# Side chains at a minibinder interface with flavodoxin

## The target and its site

Flavodoxin is a small electron-transfer protein. The site examined here spanned helices, strands and loops, and it was addressed by a helical minibinder of 72 residues.

Target sequence: MSKIGIIFVSVHHENTLKVLQAMKDEVELDLIPINYVKSADLSQYDYLGFASGVYYNKLSNALMKQIKNLDLSNKKTFIVYTCGSHYKKYEAEAEEILKTKSTYLGTYYCRGYDTFGPLKLIGGIARKHPSIKDIRLAQAFITDIILR

Starting binder: MSLKELIEYRDSFLEMHNGLSEQLKDPEKLRREENYSFDDEEEDRQLVIISKEMTEILAKQIEEKKKELGLN

All structures and outcomes were computed, and no statement about binding was tested by experiment.

In the starting model, the binder's helices 1 and 3 lay against a nonpolar patch formed by target Pro118, Leu121, Ile122 and Ile125. Helix 1 also reached target Tyr56, Asn57, Tyr87 and Lys88, while helix 3 and the preceding loop met target Tyr109, Arg111 and Asp134. Each mutant was made from the current lead, initially the starting binder, and compared with it.

## Helix 1 and the binder's loop

F13L with L20Y, both in helix 1, was predicted to be very harmful. Binder Phe13 had rested on target Pro118 and Ile122, and binder Leu20 on target Tyr87. The mutant could not be placed reliably, so its contacts were unknown. A smaller residue at 13 may have left a gap, or a larger one at 20 may have crowded the surface.

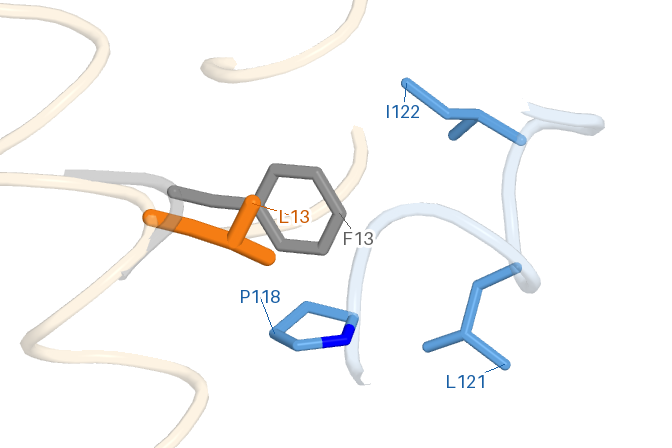
F13L beside target Pro118, Leu121 and Ile122, with the mutant laid onto the earlier design's pose (old side chain gray, new one orange, target residues blue). Throughout, dashed lines are the polar contacts of just the one model drawn; some don't hold up in repeat predictions, and the text doesn't count them.

With E15D and L30P, predicted affinity increased greatly, and this mutant became the current lead. Binder Asp15 kept the glutamate's hydrogen bond to target Asn57 and salt bridge to target Lys88, although it no longer lay against Tyr87. A shorter acid may form these bonds at less cost in flexibility. Position 30, in helix 2, had no persistent target contact before or after, so the contacts left the size of the gain unexplained.

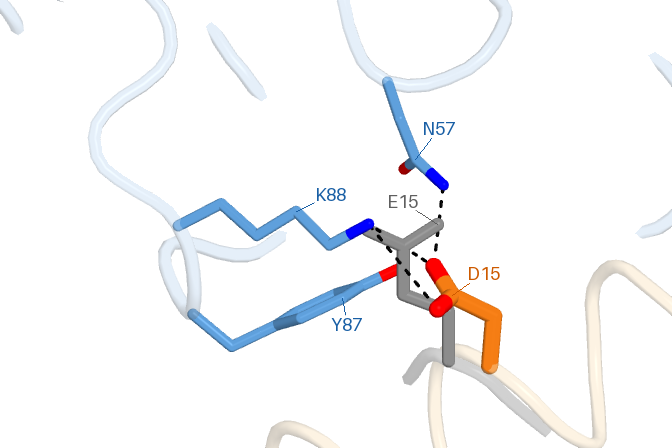
E15D with target Asn57, Tyr87 and Lys88.

E8K with R32E was expected to help, and both changes were carried forward. Binder Lys8 settled against target Tyr56, which the glutamate had only grazed, perhaps because lysine's hydrocarbon stem suits an aromatic ring. In helix 2, however, binder Glu32 gave up the arginine's hydrogen bond to target His86, its salt bridge to Glu91 and most of its contact with Tyr109. Those interactions were apparently dispensable.

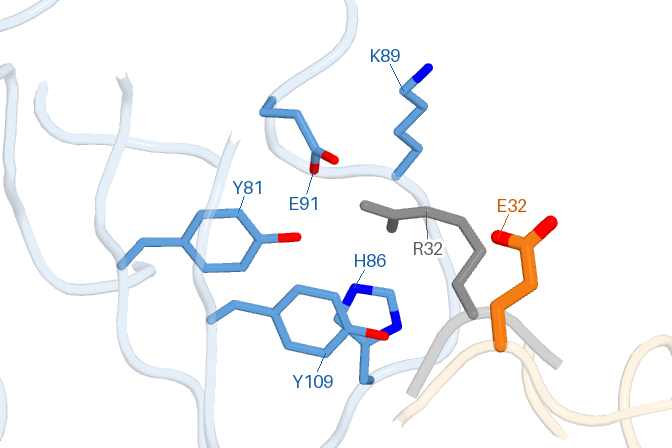
R32E with target Tyr81, His86, Lys89, Glu91 and Tyr109.

The pair K8I and Y9F was predicted to be harmless but brought no gain, and the current lead stayed. Binder Ile8 still touched target Tyr56, and binder Phe9 covered Tyr56, Gly117, Pro118 and Leu121 as the tyrosine had. This suggested that the ring at position 9 mattered more than its hydroxyl.

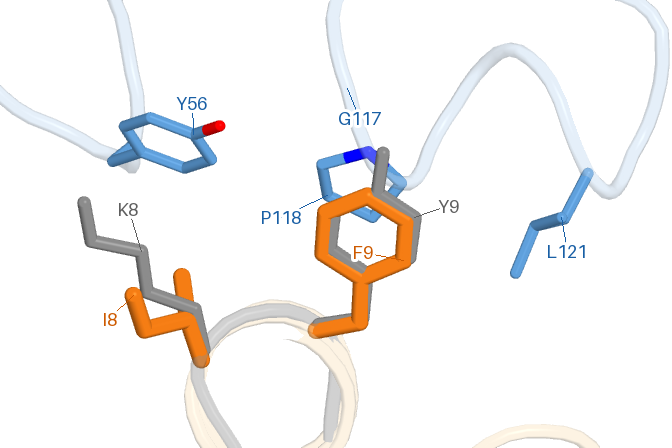
Y9F and K8I with target Tyr56, Gly117, Pro118 and Leu121.

Computed binding went down sharply with Y9W and E32L. The larger ring at binder position 9 reached target Phe116 but left Leu121, while binder Ser12 and Phe13 lost Pro118 and Ile122, respectively. Binder Leu32 made no lasting contact. Tryptophan may have shifted helix 1, although its effect was not isolated.

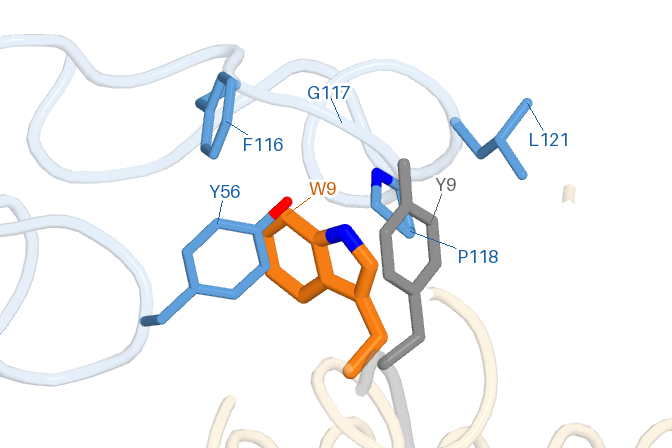
Y9W with target Tyr56, Phe116, Gly117, Pro118 and Leu121.

The mutant carrying S12F and E34S was more likely to bind, by the model, and became the current lead. Binder Phe12 extended the serine's contact with target Pro118 to Leu119, plausibly burying more nonpolar surface. In the loop, binder Ser34 exchanged the glutamate's contact with target Leu137 for a hydrogen bond and close contact with Tyr109. Either change could have supplied the gain.

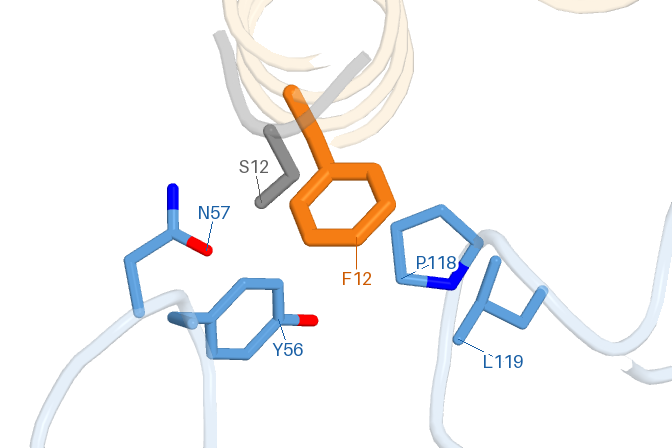
S12F with target Tyr56, Asn57, Pro118 and Leu119.

## The acidic residues of helices 1 and 3

D15E with E43D was expected to hurt, and neither change was kept. Binder Glu15 preserved the bonds to target Asn57 and Lys88. In helix 3, binder Asp43 lost the glutamate's hydrogen bond to the backbone of target Ala126, probably for lack of reach. The result also fitted a preference for aspartate at 15, without proving it.

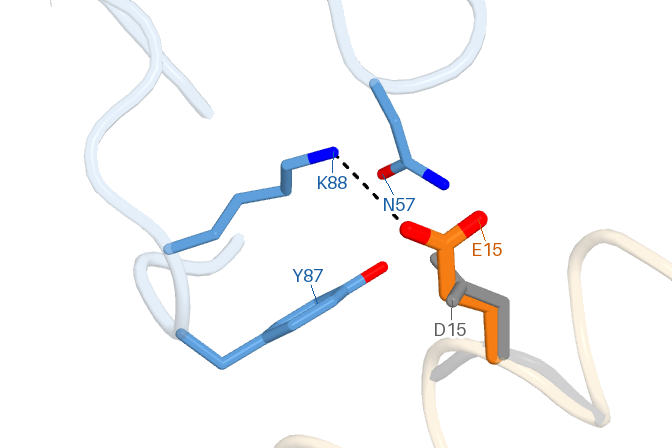
D15E with target Asn57, Tyr87 and Lys88.

Predicted affinity decreased steeply for D15T with E43F. Binder Thr15, short and uncharged, merely brushed target Asn57 and Tyr87 and lost the salt bridge to Lys88. Binder Phe43 could not replace the hydrogen bond to target Ala126 and found no stable partner. Polar anchors on both helices had thus disappeared together.

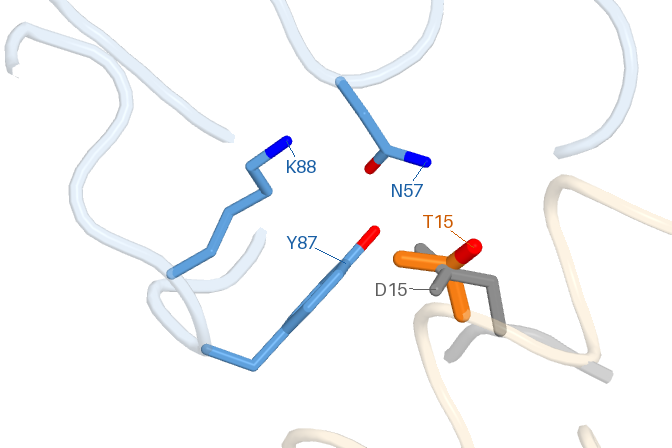
D15T with target Asn57, Tyr87 and Lys88.

## The nonpolar face of helix 1

Y9R and M16F together made the binder much less likely to bind, by the model. Binder Arg9 retained target Leu121 but lost Gly117 and Pro118, which a flat ring presumably covered better. Binder Phe16 added target Ser85, Leu119 and Ile125 to the methionine's contact with Tyr87, while binder Leu20 lost Tyr87. The wider contact at 16 did not rescue the mutant.

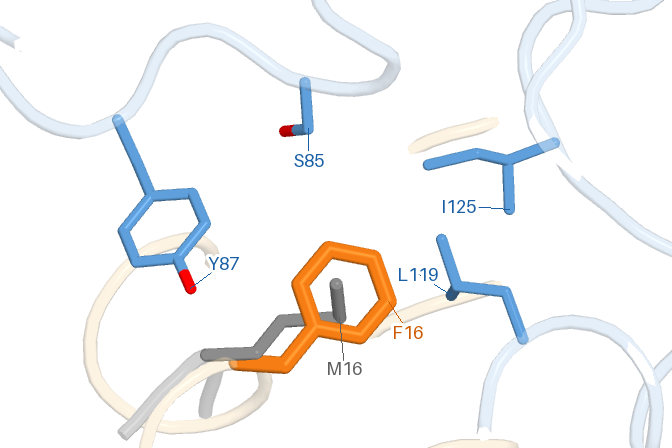
M16F with target Ser85, Tyr87, Leu119 and Ile125.

F12Y with Q23F was predicted to be harmful. Binder Tyr12 kept target Pro118 and Leu119 and added Tyr56, while position 23 remained at the fringe of His86 and Tyr87. These local contacts did not explain the decline, although binder Ser34 also parted from target Tyr109.

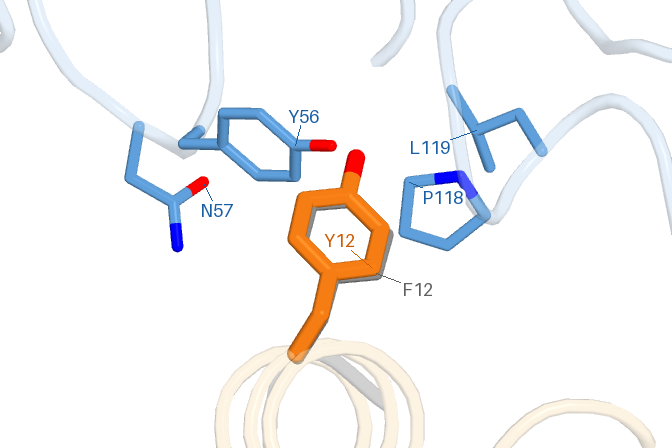
F12Y with target Tyr56, Asn57, Pro118 and Leu119.

For K8Y with F12Q, computed binding went down a long way. Binder Tyr8 lay on target Tyr56 as lysine had. Binder Gln12 kept target Pro118 and gained a hydrogen bond to Asn57 but lost Leu119, and binder Ser34 again left Tyr109. A polar bond seemed a poor substitute for nonpolar coverage at position 12.

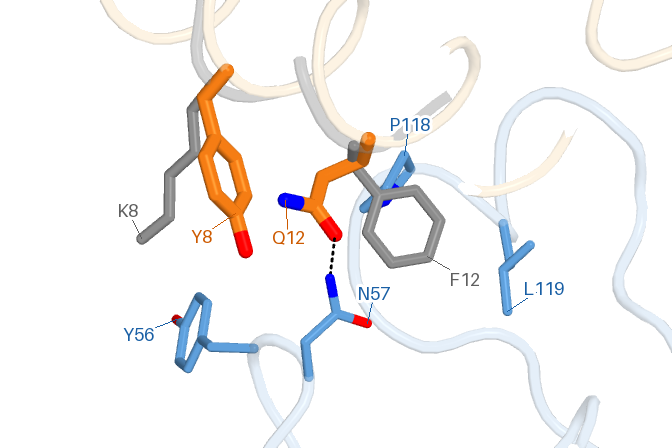
F12Q and K8Y with target Tyr56, Asn57, Pro118 and Leu119.

## Helix 3 and the surrounding contacts

D44N with L47M, both in helix 3, was expected to hurt. Neutral binder Asn44 lost the salt bridge to target Arg111 and only skimmed Ser85. Binder Met47 touched target Ile122 as well as Ile125, and binder Glu43 took up a salt bridge to Arg111. Neither appeared to offset the missing charge and the loop's lost hydrogen bonds to target Tyr109 and Asp134.

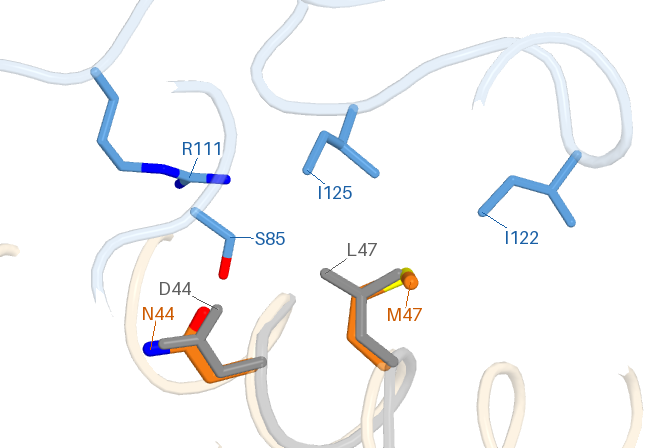
L47M and D44N with target Ser85, Arg111, Ile122 and Ile125.

Predicted affinity also decreased with Y9W and I50L. Here binder Trp9 kept target Gly117, Pro118 and Leu121 and formed a hydrogen bond to Tyr56, so tryptophan did not always displace the original contacts. Binder Leu50 had only a faint hold on target Ile122, suggesting that isoleucine's branching fitted better.

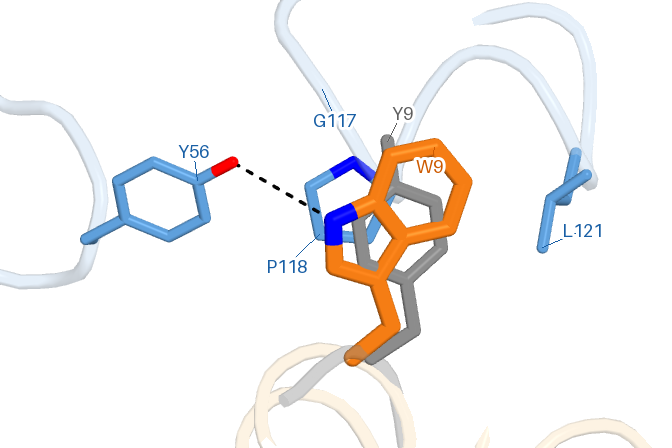
Y9W with target Tyr56, Gly117, Pro118 and Leu121.

The combination of D15M and N35Y was less likely to bind, by the model. Binder Met15 touched target Asn57 but lost both the hydrogen bond to it and the salt bridge to Lys88. In the loop, binder Tyr35 stayed against target Lys133 and Leu137 without the asparagine's hydrogen bond to Asp134. Packing alone seemed insufficient beside these polar partners.

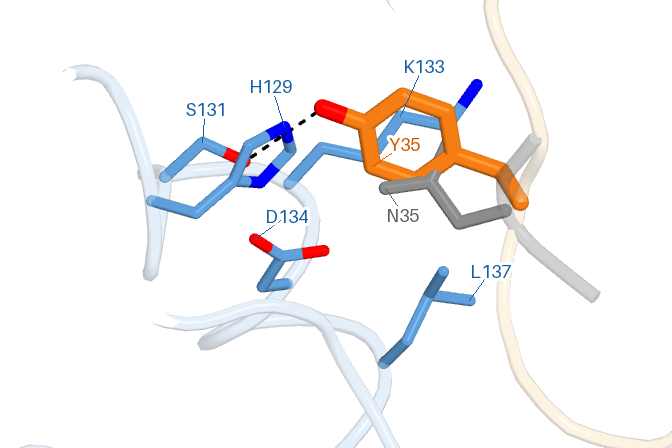
N35Y with target His129, Ser131, Lys133, Asp134 and Leu137.

D15T with Y36D was predicted to be harmful. Binder Thr15 again lost the bonds to target Asn57 and Lys88. Binder Asp36 replaced the tyrosine's packing against target Arg111 with a salt bridge, while binder Ser34 lost Tyr109. The new charge pair apparently did not repay these losses.

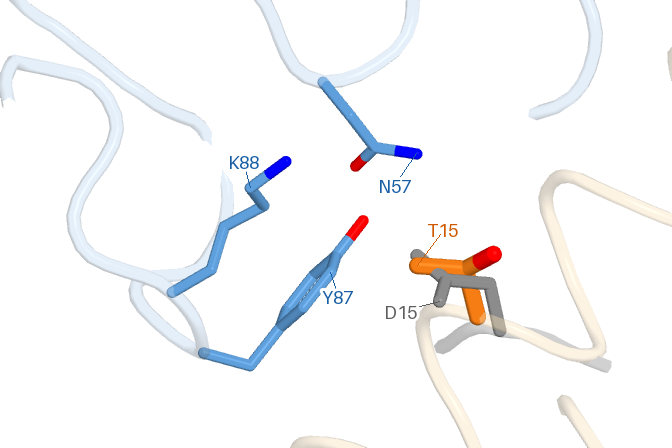
D15T with target Asn57, Tyr87 and Lys88.

Computed binding went down with K8Q and L47A. Binder Gln8 maintained the contact with target Tyr56, whereas binder Ala47 no longer reached Ile125. That loss of nonpolar contact was the likelier cause, although binder Ser34 and Tyr36 also left target Tyr109 and Arg111.

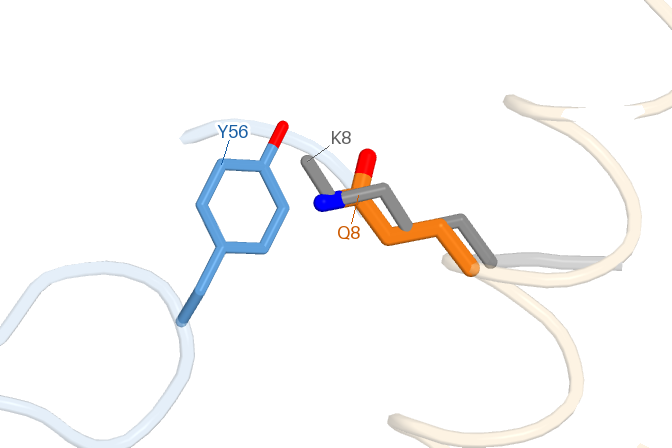
K8Q with target Tyr56.

E43N with M54V was expected to hurt severely and was not kept. Binder Asn43 lost the hydrogen bond to the backbone of target Ala126. Binder Val54 scarcely reached target Ile122, whereas methionine had spanned Leu121 and Ile122. Both helix 3 replacements were probably too short.

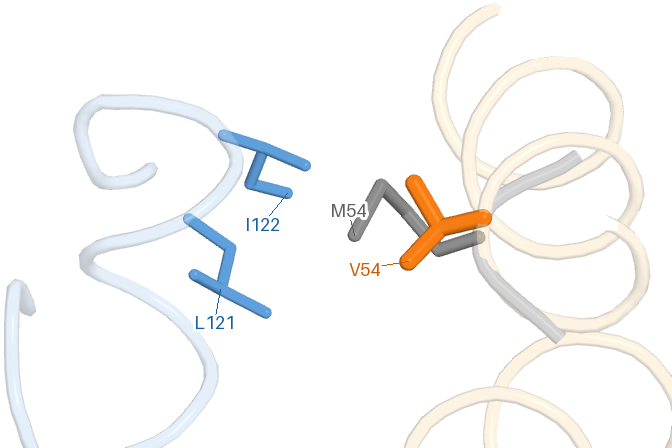
M54V with target Leu121 and Ile122.

## The interface as a whole

The best design was the lead established by S12F and E34S, which also carried E8K, E15D, L30P and R32E. Its predicted affinity was far above that of the starting binder, and its interface was modelled with confidence.

Final binder: MSLKELIKYRDFFLDMHNGLSEQLKDPEKPREESNYSFDDEEEDRQLVIISKEMTEILAKQIEEKKKELGLN

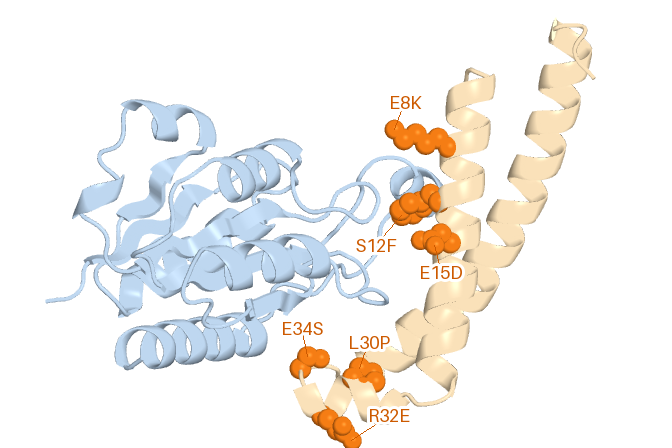
The final complex, with the target pale blue, the binder pale orange and the side chains that differ from the start as orange spheres.

Because changes came in pairs, preferences at single positions remained inferences. The predictions favored broad nonpolar coverage of the target from Gly117 to Ile125. On the binder, this meant tyrosine or phenylalanine at 9, phenylalanines at 12 and 13, and Leu47, Ile50 and Met54 along helix 3. Binder Met16 and Leu20 covered target Tyr87, while position 8 reached Tyr56 with varied side chains.

Around that core, the predictions favored polar groups of suitable length and charge: binder Asp15 for target Asn57 and Lys88, Glu43 for the Ala126 backbone, and Asp44 for Arg111. Binder Asp40 bonded to target His129, and in the loop Ser34, Asn35 and Tyr36 met target Tyr109, Asp134 and Arg111, respectively. The modelled outcomes argued against removing the acids at 15, 43 or 44, shortening the side chains of helix 3, placing tryptophan or arginine at 9, or trading the ring at 12 for a polar chain.